# Mutational analysis of a nanobody against a Sphingomonadaceae InsH domain protein

The target is a transposase InsH N-terminal domain-containing protein from Sphingomonadaceae, and the sequence used may represent one domain of it. Its site comprises a helical face, a loop and an adjoining strand.

Target sequence: MEPLYFVMAIMGCGDAGAVCEQARVEPIRYRTALECQAAMPEALARNSDLSFPEITGACQQQGMRMAKAKTRPRG

Starting nanobody (VHH) sequence: EVQLVESGGGLVQAGGSLRLFCAASGFTVSDDYMAWLRQAPGKRREWVATIAPSGSTYYADSVKDRFTISRDNAKNTVSLQMNSLKPEDTAIYFCARIFPPPGGLGLTWYLYWGQGTQVTVSS

Modelled complex:
Amino acid sequence: MEPLYFVMAIMGCGDAGAVCEQARVEPIRYRTALECQAAMPEALARNSDLSFPEITGACQQQGMRMAKAKTRPRG
Amino acid sequence: EVQLVESGGGLVQAGGSLRLFCAASGFTVSDDYMAWLRQAPGKRREWVATIAPSGSTYYADSVKDRFTISRDNAKNTVSLQMNSLKPEDTAIYFCARIFPPPGGLGLTWYLYWGQGTQVTVSS
């Protein structure tokens, strides 16, 4: 298993966050969650061009994929 | 309930100045990253400027040295001073909030914006 690192996924979501899908993944690898979180404001601003009602960013740990990730509405 | 209401837009001649305001409610502007975005006709929305909780400011290259983002914590508002305006600055300008939601792991952040205010720069 490679050393743990984080990548930033940019999610596009429907009205009120109903349906979210991964729209982009930033190419930068972050060594820690804190480094990824610190980059979040600039990353979201840079990706504000996406055509979704809501945009979110998520820091995702690599090398620890415990289950297949699927975008599902909740609620 | 969180609300962002932009104002101050209008028609201005090239080379002129305009100041936009964003009234925020439901949260404290100094706790979050606040930003301005814009969308010109037929183009994708783009980032303009950001002010951090610390007060540090950041600008897109296209507006650097012409635009100034600031905030008034007593009024819970964010402002965008726009000088040396060009026709290319014509757009709907949106006030935006960038924040991690409460109760999360801190690994997810949201970008939220208001309805916008129209700025038109005539040549």

All structures and binding effects described here are predicted by computation, and none is measured experimentally. Residues are numbered sequentially along each chain, without an antibody numbering scheme.

In the starting model, the binder's CDR3 runs along the target strand, with L107, W109 and L111 forming backbone hydrogen bonds to target C59, G57 and I55, respectively. Binder Y33, W47 and I98 meet the helical face, while framework residues L37, R44 and R45 engage the target loop. Each design is compared with the parent sequence, the best one up to that point.

## 1. L111M

The CDR3 mutation L111M outperforms the starting sequence in silico and is carried forward. Leucine packs against target L44, S48 and I55. Methionine keeps these contacts and the backbone bond to I55, and also reaches target A45. Its longer, flexible side chain probably fits this largely nonpolar surface more fully.

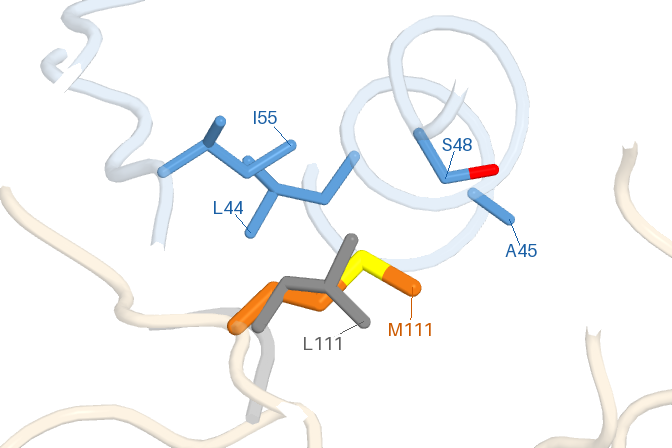
L111M with target L44, A45, S48 and I55, showing the old side chain in gray, the new one in orange and target residues in blue. Dashes in these pictures mark polar contacts in a single prediction; some don't hold up in repeat predictions, and the text doesn't count them.

## 2. W109F

With W109F in CDR3, the design underperforms the parent sequence in silico. Phenylalanine retains tryptophan's packing against target M40 and P41 and its backbone bond to G57, and adds a backbone-mediated hydrogen bond to T56. However, binder L105 loses its hydrogen bond to target Q37, and binder L107 its bond to target C59. A disturbance of the neighboring loop may contribute, and W109 stays.

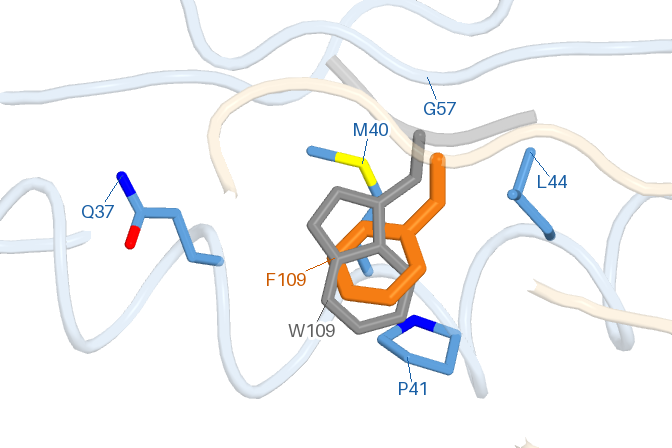
W109F with target Q37, M40, P41, L44 and G57.

## 3. Y110S and M111N

Combining Y110S and M111N in CDR3 gives a design that underperforms by a wide margin in silico. In the parent sequence, Y110 rests on target T56, and M111 lies against target L44, A45, S48 and I55. The variant cannot be placed reliably, so its contacts are unknown. Polar asparagine may suit that nonpolar patch poorly, but this design does not separate the mutations. Neither is kept.

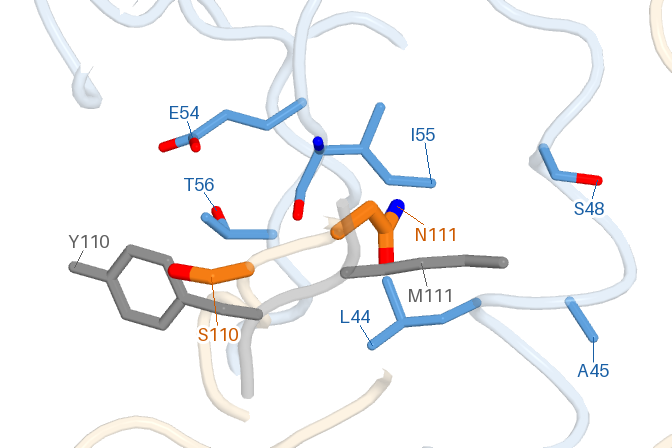
Y110S and M111N laid onto the parent pose, with target L44, A45, S48, E54, I55 and T56.

## 4. I98Y

I98Y, at the start of CDR3, underperforms in silico and is dropped. Both side chains contact target P41 and L44. With tyrosine present, binder W109 gains contact with target L44, while binder M111 loses target A45. The bulkier ring may unsettle the packing of its neighbors against the helix.

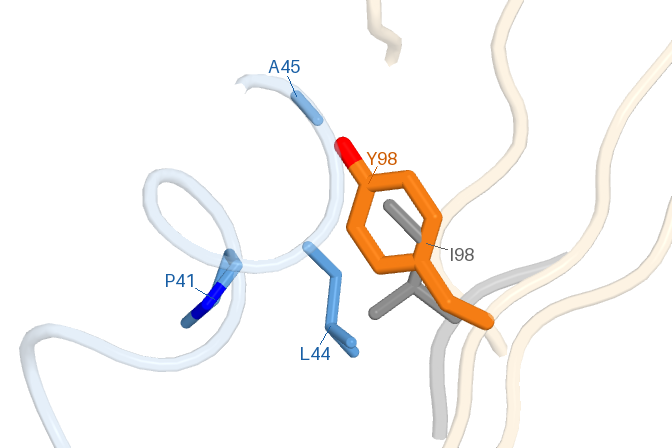
I98Y beside target P41, L44 and A45.

## 5. M34I and W109R

The design carrying M34I in CDR1 and W109R in CDR3 greatly underperforms in silico and is set aside. Binder M34 has no consistent target contact, whereas W109 covers target M40 and P41. No dependable pose emerges for the variant. Placing a charge where an aromatic ring meets a hydrophobic surface is a plausible cause, although an effect of M34I on the nanobody fold cannot be excluded.

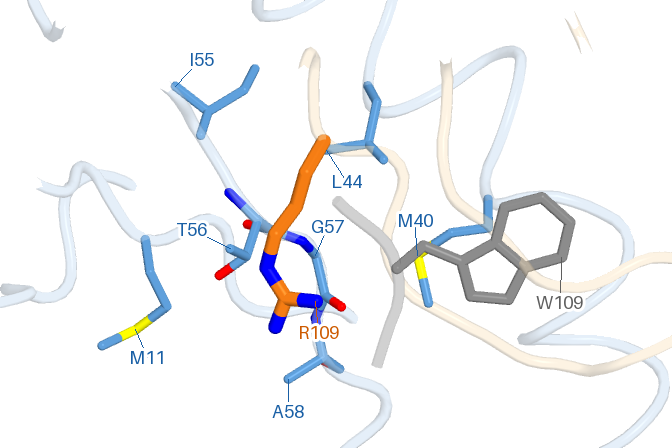
W109R laid onto the parent pose, with target M11, M40, L44, I55, T56, G57 and A58.

## 6. L107H

L107H in CDR3 performs on a par with the parent sequence in silico. Histidine keeps the backbone bond to target C59 but gives up leucine's packing against target Q37 and C59. The hydrogen bond from binder L105 to target Q37 also disappears. These contacts appear to contribute little here, but with no gain, leucine remains.

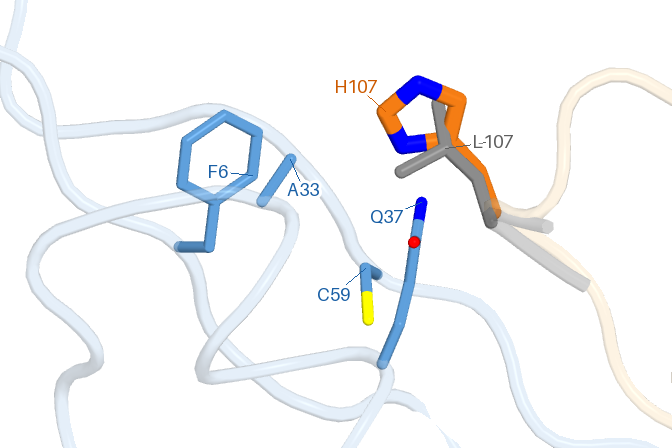
L107H with target F6, A33, Q37 and C59.

## 7. W109Y

In silico, W109Y roughly matches the parent sequence, which is retained. Tyrosine preserves the contacts with target M40, P41 and G57 and adds a backbone-mediated bond to T56. Binder T108 gains packing against target M40 and hydrogen bonds to T56 and G57, while binder I98 loses target L44, and binder L105 and L107 lose target Q37. These changes may offset each other. Since tyrosine is tolerated, ring size alone is unlikely to explain the phenylalanine result.

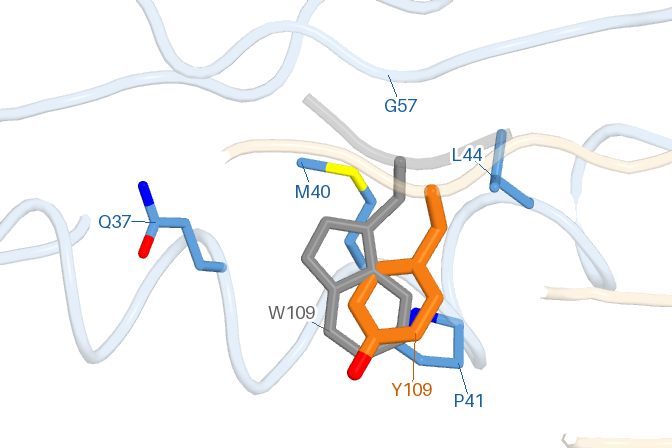
W109Y with target Q37, M40, P41, L44 and G57.

## 8. T50Q

The CDR2 mutation T50Q leaves performance in silico essentially unchanged and is not adopted. Threonine only grazes target A45, and glutamine extends toward target P41, E42 and A45 without engaging them firmly. Binder I98 loses its contact with target P41. Position 50 seems peripheral with either side chain.

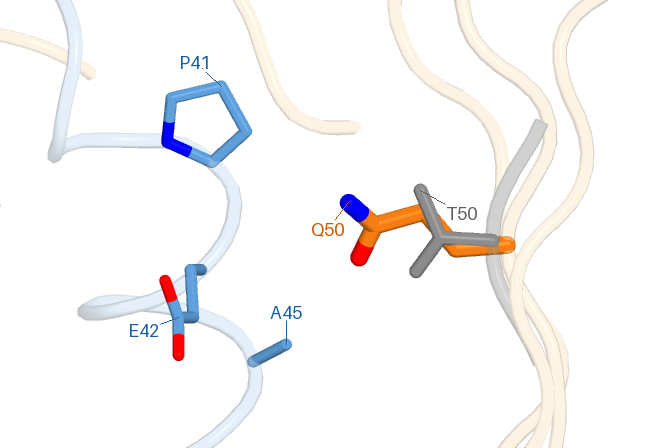
T50Q near target P41, E42 and A45.

## 9. T108Y

With T108Y in CDR3, the design is about level with the parent sequence in silico. Threonine lightly brushes target T56, G57 and A58, whereas tyrosine packs against A58. Meanwhile, binder L105 and L107 lose their contacts with target Q37, and L107 loses its backbone bond to target C59. The new packing may compensate for a looser loop. The mutation is not carried forward.

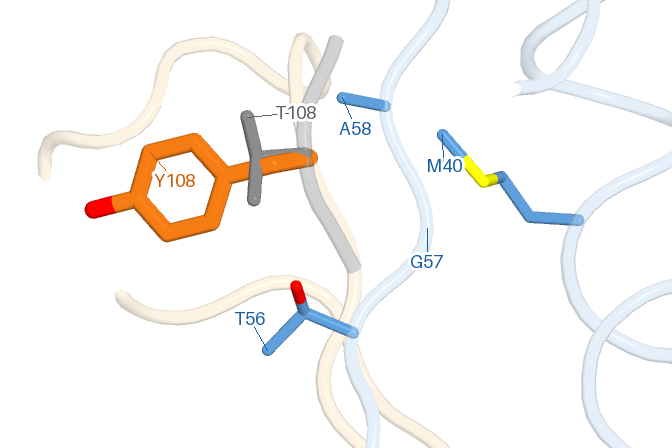
T108Y with target M40, T56, G57 and A58.

## 10. L105G and T108V

Together, the CDR3 mutations L105G and T108V outperform the parent sequence in silico, and both are kept. Glycine maintains the hydrogen bond to target Q37, which uses the backbone and needs no leucine side chain. Valine settles against target A58, which threonine only brushes. Exchanging a hydroxyl for a methyl group may suit that small nonpolar residue, and glycine may ease the turn of the loop, but their separate contributions are unresolved.

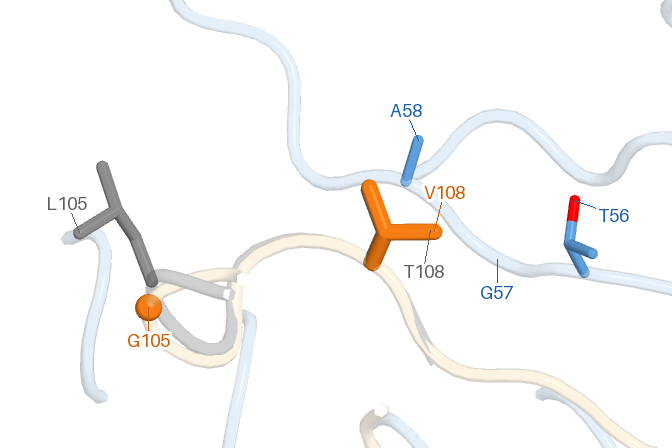
L105G and T108V with target T56, G57 and A58.

## 11. Y110S

On its own, Y110S outperforms in silico and enters the parent sequence. Tyrosine packs against target T56, while serine makes only glancing contact with target L44, E54, I55 and T56. Binder V108 also loses its packing against target A58, so the contacts do not explain the gain. The result points to M111N as the likelier liability in design 3, although the sequence background differs.

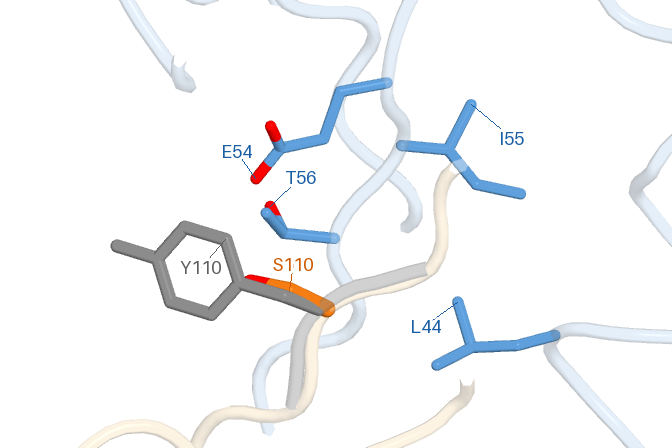
Y110S with target L44, E54, I55 and T56.

## 12. Y112R

Y112R, at the end of CDR3, yields a design that underperforms in silico. Arginine lies against target E54, as tyrosine does, and adds a salt bridge to it. That charge pair may not repay the cost of desolvating and ordering a flexible side chain, or replace what the ring provides. Tyrosine is retained.

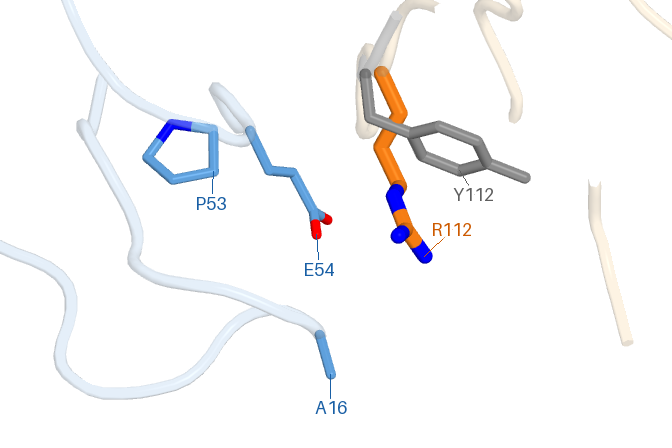
Y112R with target A16, P53 and E54.

## 13. G105A and L107A

The CDR3 pair G105A and L107A underperforms the parent sequence in silico and is discarded. Binder position 105 loses its hydrogen bond to target Q37. Position 107 loses its packing against target Q37 and C59 and its backbone bond to C59, leaving only faint contacts. Binder V108 gains packing against target T56, and binder W109 a hydrogen bond to target Q37, apparently without compensating. Reduced backbone freedom at 105, the shorter side chain at 107, or both could be responsible.

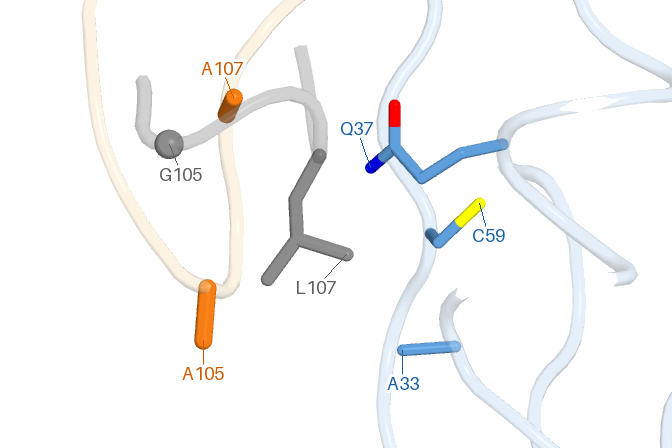
G105A and L107A with target A33, Q37 and C59.

## 14. V108I

V108I makes no appreciable difference in silico, so valine stays. In the current parent sequence, valine only skims target M40, G57 and A58, and isoleucine is similarly loose against G57 and A58. The extra carbon appears to find no useful surface.

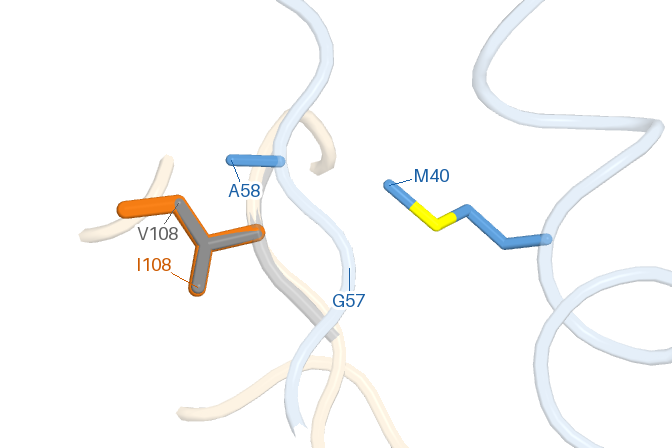
V108I near target M40, G57 and A58.

## 15. Y112N

The Y112N design underperforms in silico and is not retained. Asparagine contacts target E54 just as tyrosine does, so the contacts offer no explanation. Taken with Y112R, the result suggests that the aromatic ring is useful, perhaps for its broad surface or for supporting the base of CDR3.

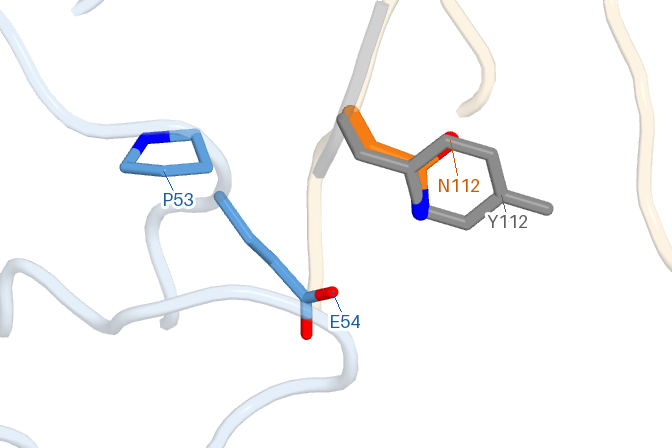
Y112N beside target P53 and E54.

## 16. M111N and Y112V

When M111N is paired with Y112V, the design underperforms severely in silico, and the parent sequence stands. There, M111 contacts target L44, A45, S48 and I55, and Y112 contacts target E54. The variant has no trustworthy placement. Both designs containing M111N share this fate, which suggests a need for a nonpolar residue at 111, though that mutation is never tested alone and losing Y112 may add to the cost.

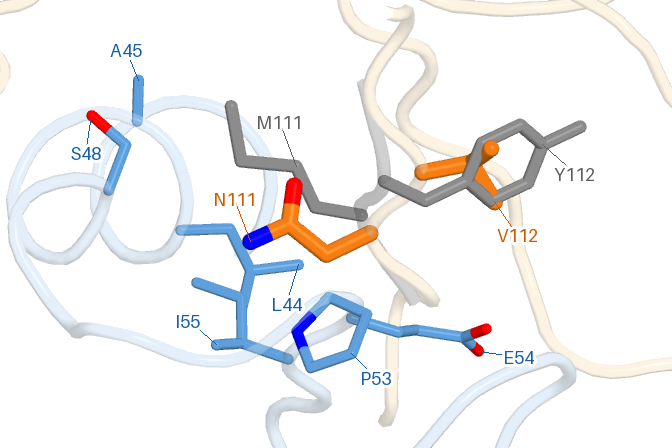
M111N and Y112V laid onto the parent pose, with target L44, A45, S48, P53, E54 and I55.

## Final design and target preferences

The best sequence overall is design 11, which carries L105G, T108V, Y110S and L111M. It far outperforms the starting nanobody in silico, and its interface is predicted with moderate confidence.

Final sequence: EVQLVESGGGLVQAGGSLRLFCAASGFTVSDDYMAWLRQAPGKRREWVATIAPSGSTYYADSVKDRFTISRDNAKNTVSLQMNSLKPEDTAIYFCARIFPPPGGGGLVWSMYWGQGTQVTVSS

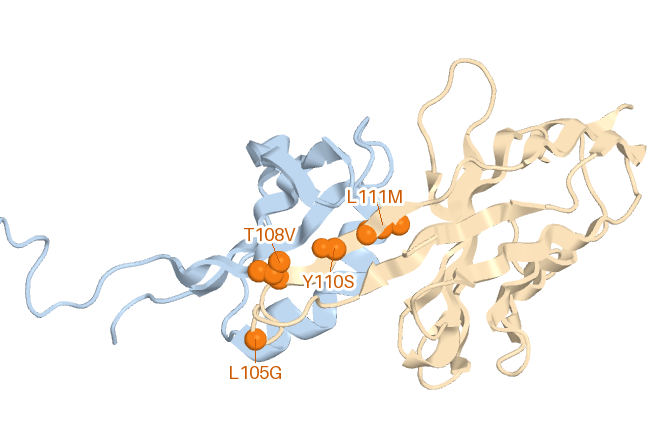
The whole final complex, with the target in pale blue, the binder in pale orange and side chains that differ from the start as orange spheres.

The predictions favor a CDR3 that pairs its backbone with target I55, G57 and C59 while laying hydrophobic side chains against the helix. At the center, they prefer methionine at binder 111 for the patch around target L44, A45 and I55, tryptophan or tyrosine at 109 over target M40 and P41, and isoleucine rather than tyrosine at 98. Around this core, they favor glycine at binder 105 together with valine or isoleucine at 108, serine at 110 and tyrosine at 112, while 107 accepts leucine or histidine. Binder Y33, L37, R45, W47 and W113, and the salt bridge from binder R44 to target D49, complete the modelled interface but are not varied.

The predictions disfavor phenylalanine at binder 109, paired alanines at 105 and 107, and asparagine or arginine at 112, even when arginine offers a salt bridge. The largest predicted losses come from double mutants that put arginine at 109 or asparagine at 111, so charged or strongly polar side chains appear least suited to the hydrophobic center of this site.